# Nanobody variants against a Photobacterium DUF4279 domain-containing protein

The starting design was a nanobody (VHH) modelled with its three complementarity-determining regions (CDRs) across the strands and neighbouring loops of a DUF4279 domain-containing protein from Photobacterium. All structures and effects on binding were computed predictions, not measurements. Residues are numbered sequentially along each chain, not by an antibody scheme.

Target sequence: MKTRYITVDLEIRSHKPFPFLAAFLKQQDTCCEVYPPNEHDPYWATNLSFEPLNNPNDCIEQHCQWLNTMHNKAKQEWDEIEHKCVNIGYETSSQHLAFTEFLSPSIIKRLAEFNLGLGLTLYSINQLEFSNYE

Starting nanobody: QVQLQESGGGLVQPGGSLRLSCAASGFTGIILVSSWVRQAPGEGREWVSDILSNGRPPLYADSVKGRFTIARDNVKNTLYLLMDSLKSDDTAVYYCARAVRSFFGTEPTLYWGQGTQVTVSS

Folding the sequences together gives this model.
Amino acid sequence: MKTRYITVDLEIRSHKPFPFLAAFLKQQDTCCEVYPPNEHDPYWATNLSFEPLNNPNDCIEQHCQWLNTMHNKAKQEWDEIEHKCVNIGYETSSQHLAFTEFLSPSIIKRLAEFNLGLGLTLYSINQLEFSNYE
Amino acid sequence: QVQLQESGGGLVQPGGSLRLSCAASGFTGIILVSSWVRQAPGEGREWVSDILSNGRPPLYADSVKGRFTIARDNVKNTLYLLMDSLKSDDTAVYYCARAVRSFFGTEPTLYWGQGTQVTVSS
Repeated sequence: MKTRYITVDLEIRSHKPFPFLAAFLKQQDTCCEVYPPNEHDPYWATNLSFEPLNNPNDCIEQHCQWLNTMHNKAKQEWDEIEHKCVNIGYETSSQHLAFTEFLSPSIIKRLAEFNLGLGLTLYSINQLEFSNYE
Repeated sequence: QVQLQESGGGLVQPGGSLRLSCAASGFTGIILVSSWVRQAPGEGREWVSDILSNGRPPLYADSVKGRFTIARDNVKNTLYLLMDSLKSDDTAVYYCARAVRSFFGTEPTLYWGQGTQVTVSS
């Protein structure tokens, strides 16, 4: 198995609640949970897994177009949120020499327009590493 | 308070079936991986199966492939292991485990349940 793209997640972390934005996000995934502040993390937070499509460029483009449909109250909350990112997930493998992914200039511009950071998560499939849990 | 609690273990005859459950509560963050791991008496821990928080198919150890099925119910926040065609070699304590990172964090934390005993005996 070669390293492959899984999907893109939206991650949000804010000092203020964002109820209108949360309702908007739940239109894509009703299981999108909002976590209130607690003693270890003083932020309201949520994440949403996007429909993956075939590649991260298409996934980000389509979902940024969807984000443009936010009504005014959700948009106001979005603009006030300090910590927003997309996180691209990959299932990794050692069965090839390299894995290469390109994000297009237009996608980079989209992320900047929405004030979205970019994260990457590389999931291991090493079964033997899990069997050493103590 | 973060908690994983297994249930559904017990005594069963060879060829029988069991369903293990792992209820999760108190987690805040991004779930990276959910797993079942077992430990037979006098043995080290053996990975059984895992499921990522994405859409990829679950993975299974060769020793259980075709007999065991992992499933996750996100609404109930519960991980399952459906065990069919049980053999004496499946006798072990079964643990669920969950790897989680904080929002915008980079370091995963691994959480374990307390285990549930499965005994396959005639």

In CDR3, Arg101 formed a salt bridge with target Glu11, and Phe103 lay against target Tyr35 and Ala45 to Asn47. Binder Phe104 sat between target segments Glu11 to Arg13 and His83 to Cys85. In CDR1, Thr28 touched target Tyr35, while Leu32 shared target Tyr123 with Leu52 of CDR2. Framework residues reached target Phe130 and Tyr133.

## Contacts around target Glu11 and Tyr123

Leu32Trp + Arg101Tyr was predicted to bind far worse than the starting design. The candidate could not be placed reliably on the target, so its contacts were unknown. Tyrosine lacks the charge that paired with target Glu11, and tryptophan may have crowded target Tyr123, but the effects could not be separated.

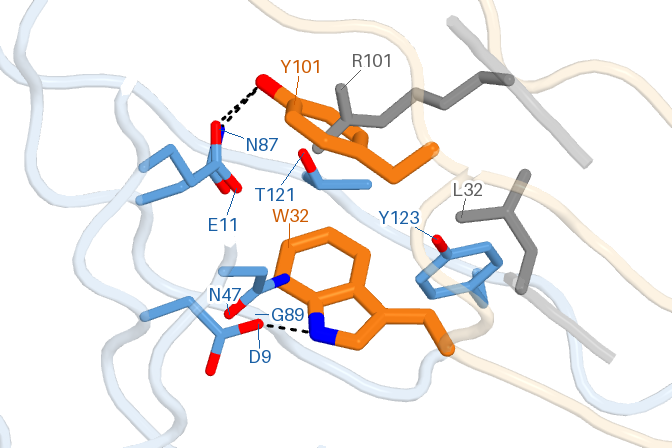
Arg101Tyr + Leu32Trp near target Glu11, Asn87 and Tyr123, with old side chains in gray, new ones in orange and target residues in blue. Each close-up shows one of several predicted models, with close polar atoms joined by dashes; the discussion ignores those that don't recur across predictions.

Arg101Glu + Phe104Glu also ranked far worse than the start, with no dependable binding geometry. Both original residues had contacted target Glu11, so the new carboxylates would probably be repelled there. The aromatic packing of binder Phe104 was removed as well.

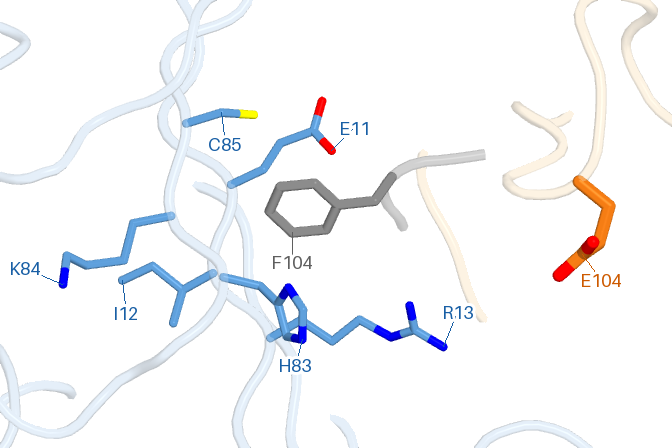
Phe104Glu, laid onto the earlier design's pose, among target Glu11 to Arg13 and His83 to Cys85.

Leu32Arg + Leu52Lys was predicted to weaken binding greatly, and its position on the target was again uncertain. Both leucines had rested on target Tyr123, and neighbouring positive charges were plausibly a poor substitute for that nonpolar cover.

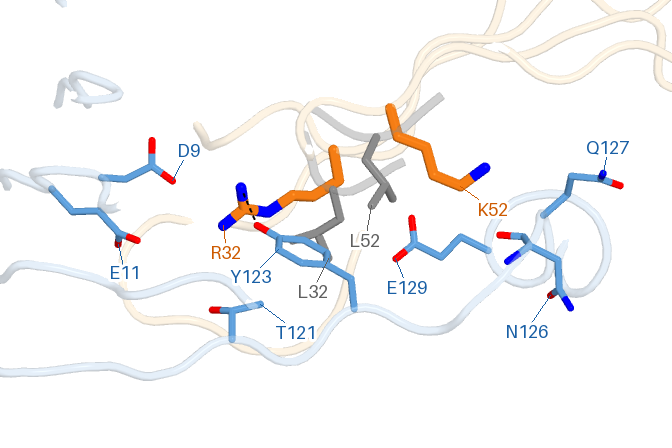
Leu32Arg + Leu52Lys near target Asp9, Thr121 and Tyr123.

## Packing by CDR2 and CDR3

Leu59Tyr left predicted affinity about the same, and the starting design remained the current lead. The CDR2 leucine had only grazed target Ile125 and Gln127, whereas tyrosine lay against Asn126, an apparently peripheral contact.

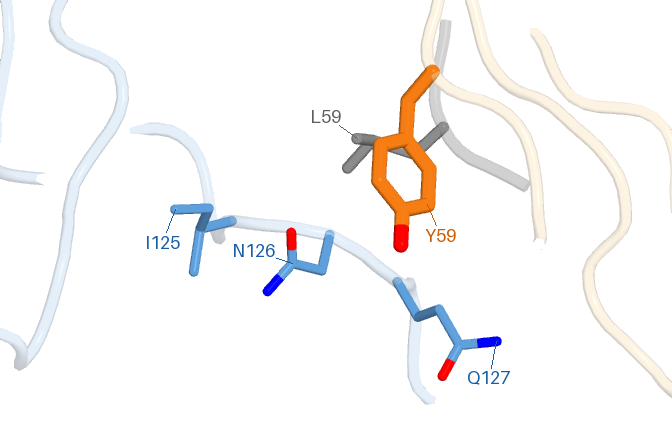
Leu59Tyr beside target Ile125, Asn126 and Gln127.

Leu52Ile was predicted to strengthen binding, and this candidate became the current lead. Both isomers contacted target Tyr123, so the contacts alone did not explain the gain. Isoleucine branches closer to the backbone and may have fitted the ring more snugly.

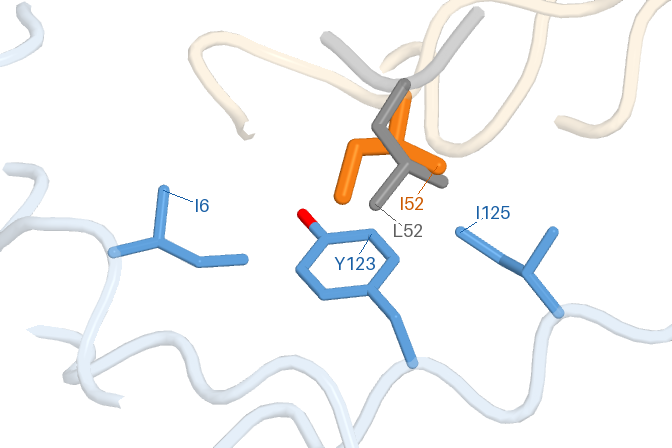
Leu52Ile with target Ile6, Tyr123 and Ile125.

The Phe104Leu + Leu110Lys candidate was expected to be a weaker binder than the current lead. Leu104 kept the backbone hydrogen bond to target Glu11 but no longer reached Ile12 or Lys84. Lys110 touched target Phe130 and Tyr133, as leucine had. Reduced packing at 104, a charge beside aromatic rings at 110, or both could have been responsible.

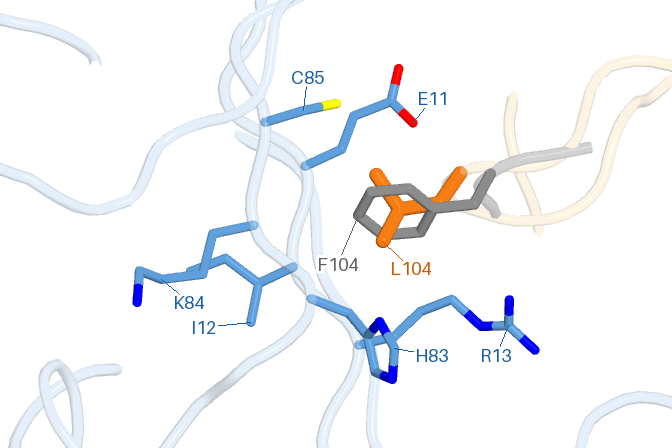
Phe104Leu among target Glu11 to Arg13 and His83 to Cys85.

## The loops around target Asp41 and Glu51

With Thr28His, predicted affinity was higher, and the replacement was carried forward. In the preceding lead, threonine had touched target Tyr35 and hydrogen-bonded to Asn38. Histidine contacted both and formed hydrogen bonds to target Asp41 and the backbone of Pro36 and Tyr43. The larger polar side chain seemed to reach loop partners that threonine could not.

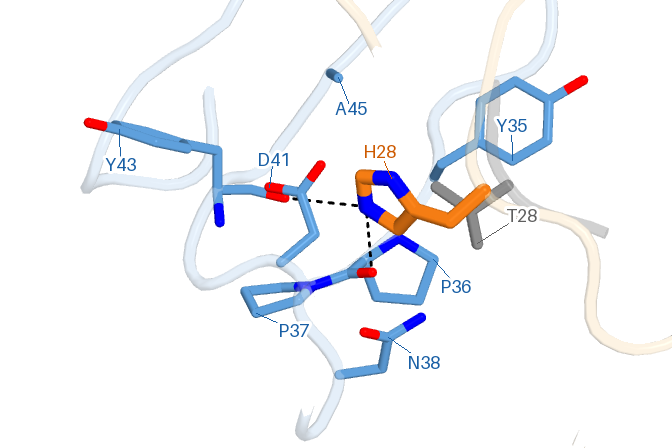
Thr28His beside target Tyr35, Pro36, Asn38, Asp41 and Tyr43.

His28Arg + Gly55Lys ranked better still and became the current lead. Arg28 lost contact with target Asn38 but kept the hydrogen bonds to the loop backbone and formed a salt bridge with Asp41. In CDR2, where glycine had made no stable contact, Lys55 lay along target Ser49, Glu51 and Pro52 and paired with the Glu51 carboxylate. Nearby, binder Arg56 exchanged its salt bridge with target Glu91 for a hydrogen bond to the Tyr5 backbone. Both replacements brought positive charge to acidic loop residues, a plausible benefit, although neither was tested alone.

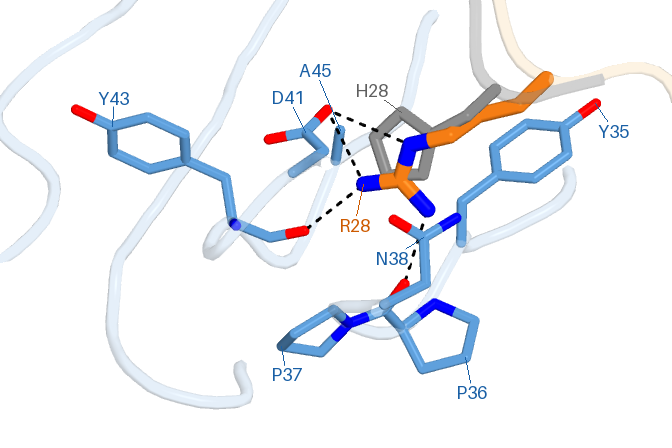
His28Arg with target Tyr35, Pro36, Asp41 and Tyr43.

## The strand surface and its edges

Leu32Ser was predicted to bind worse than the current lead. Serine still touched target Tyr123, but its small polar side chain presumably covered the ring less effectively than leucine.

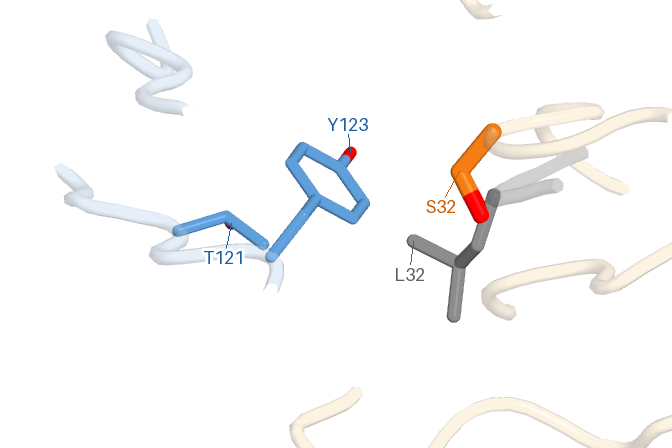
Leu32Ser next to target Thr121 and Tyr123.

Predicted affinity was also lower with Phe104Tyr. Tyrosine gained a hydrogen bond to the backbone of target Lys84, but lost the packing against Glu11 and Ile12 and the backbone hydrogen bond to Glu11. Accommodating the hydroxyl apparently shifted the residue away from that strand.

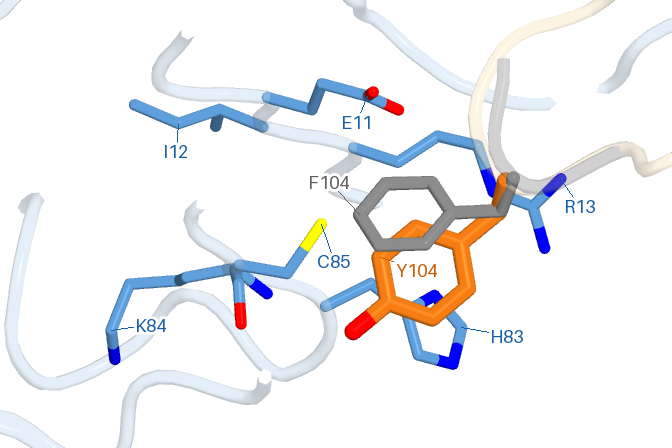
Phe104Tyr with target Glu11, Ile12, Arg13 and Lys84.

Asp50Glu ranked about level with the current lead and was not retained. The CDR2 aspartate had no persistent target contact, and the longer glutamate only brushed target Ser124, Ile125 and Asn126, probably too lightly to matter.

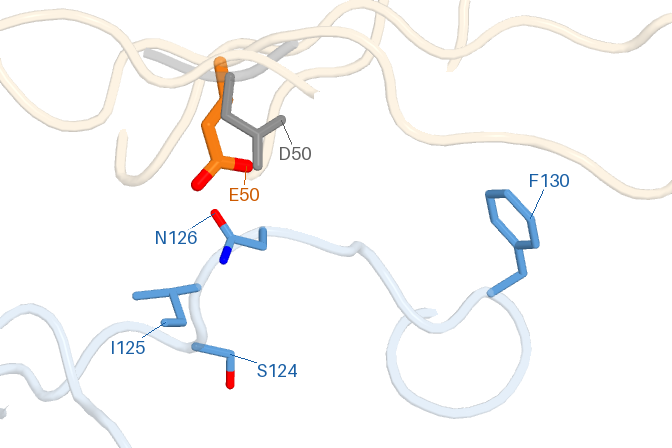
Asp50Glu near target Ser124, Ile125, Asn126 and Phe130.

Phe103Leu was predicted to weaken binding sharply. Leucine remained against target Ala45, Thr46 and Asn47 and touched Glu11, but lost Tyr35. In CDR2, Arg56 also lost its hydrogen bonds to the target backbone while regaining the Glu91 salt bridge. So large an effect from one hydrophobic replacement suggested that the ring's reach to Tyr35 helped seat the nanobody.

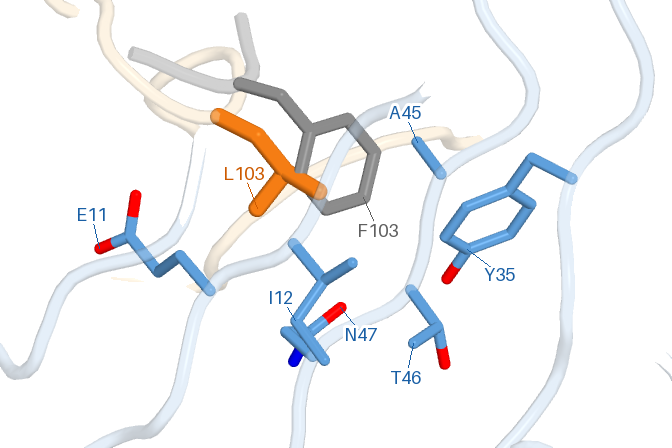
Phe103Leu among target Glu11, Tyr35 and Ala45 to Asn47.

Leu59Tyr, now made in the current lead, again produced no appreciable change in predicted binding and was left out. Tyrosine kept leucine's contact with target Ile125 and added a hydrogen bond to Glu91. Such a bond may contribute little when water could satisfy the same groups.

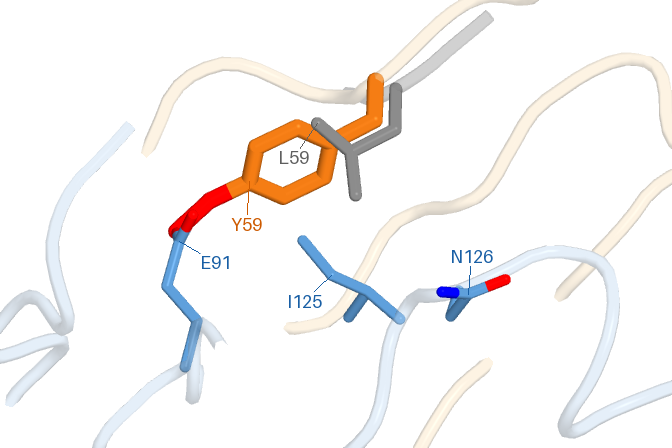
Leu59Tyr beside target Glu91, Ile125 and Asn126.

The Leu32Tyr + Phe104Leu candidate was expected to be a much weaker binder. Tyr32 stayed on target Tyr123, but binder Ile52 lost that contact, and Leu104 again failed to reach target Ile12. A bulkier residue at 32 may have displaced its neighbour while leucine underfilled the site at 104, although their shares of the loss were unresolved.

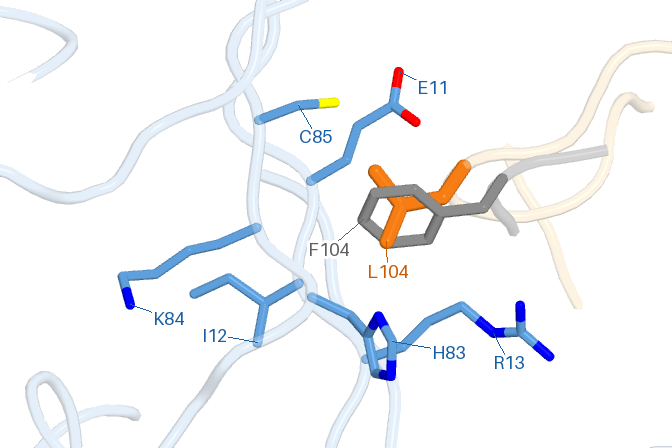
Phe104Leu with target Glu11, Ile12, Arg13 and His83 to Cys85.

## CDR1 and CDR2 near target Asp9 and Glu11

Ser53Lys was predicted to bind about as well as the current lead and was not carried forward. Serine had skimmed target Ile6 and Thr7, whereas lysine rested on Ile6 and formed a salt bridge with Asp9. Binder Lys55 meanwhile lost packing against target Glu51 and Pro52, which may have offset the new interaction.

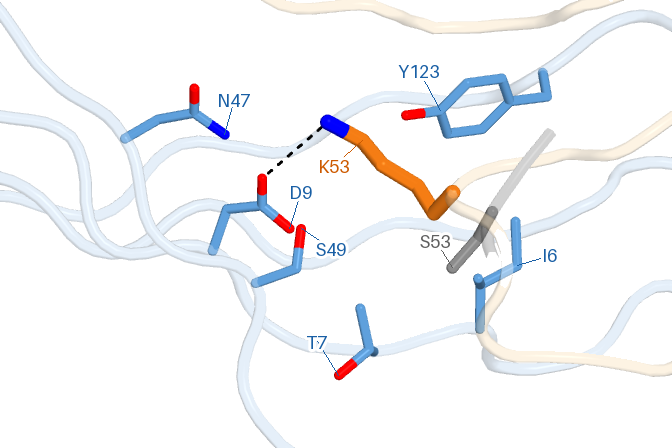
Ser53Lys near target Ile6, Thr7 and Asp9.

Ile30Val + Ser34Met ranked better and became the current lead. The shorter Val30 kept contact with target Glu11 and gave up Asn47, while position 34 had no lasting target contact before or after. In CDR2, Asn54 gained a hydrogen bond to target Asp29 and packing against Cys31, and Lys55 bonded to the backbone of target Gln28. The local contacts did not explain the gain. An indirect adjustment of the binder's loops was possible, but could not be assigned to either replacement.

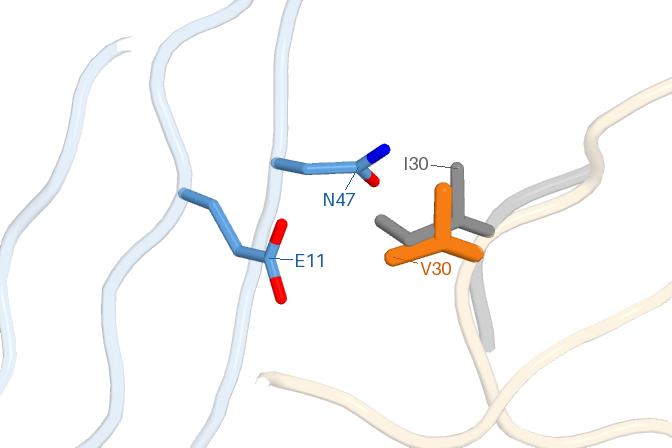
Ile30Val beside target Glu11 and Asn47.

## The whole interface

This last candidate was the best overall and was predicted to bind far better than the start, with a confidently modelled interface. It carried Thr28Arg + Ile30Val + Ser34Met + Leu52Ile + Gly55Lys.

Final nanobody: QVQLQESGGGLVQPGGSLRLSCAASGFRGVILVMSWVRQAPGEGREWVSDIISNKRPPLYADSVKGRFTIARDNVKNTLYLLMDSLKSDDTAVYYCARAVRSFFGTEPTLYWGQGTQVTVSS

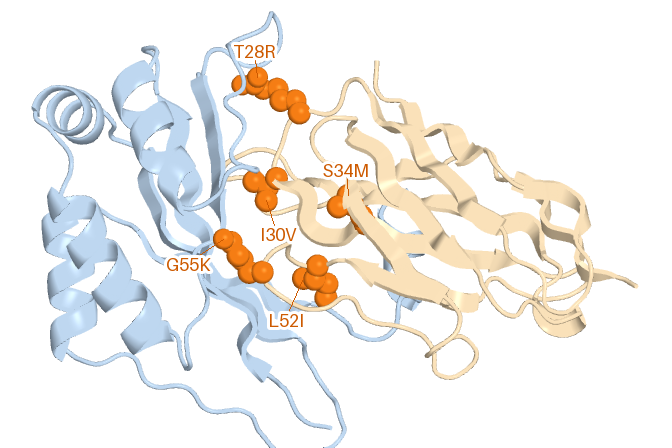
The final complex, with the target in pale blue, the nanobody in pale orange and side chains that differ from the start as orange spheres.

Over the target's strands, the predictions favored closely fitted nonpolar side chains: phenylalanine at binder position 103 to reach target Tyr35, phenylalanine at 104 between the Glu11 and Lys84 strands, and Leu32 and Ile52 against target Tyr123. Binder Arg101 retained its salt bridge with target Glu11, and both candidates lacking it ranked far worse, although each carried another replacement.

At the acidic loops, the predictions favored long, positively charged side chains, with Arg28 and Lys55 together facing target Asp41 and Glu51. Val30 and Met34 were likewise favored as a pair, whereas added contacts at binder positions 50, 53 and 59 brought no clear benefit. The predictions argued against shrinking Phe103 to leucine, adding a hydroxyl to Phe104 or reducing Leu32 to serine. Less directly, the combined replacements argued against a smaller residue at 104, aromatic bulk at 32, and charge at 32, 52 or 104.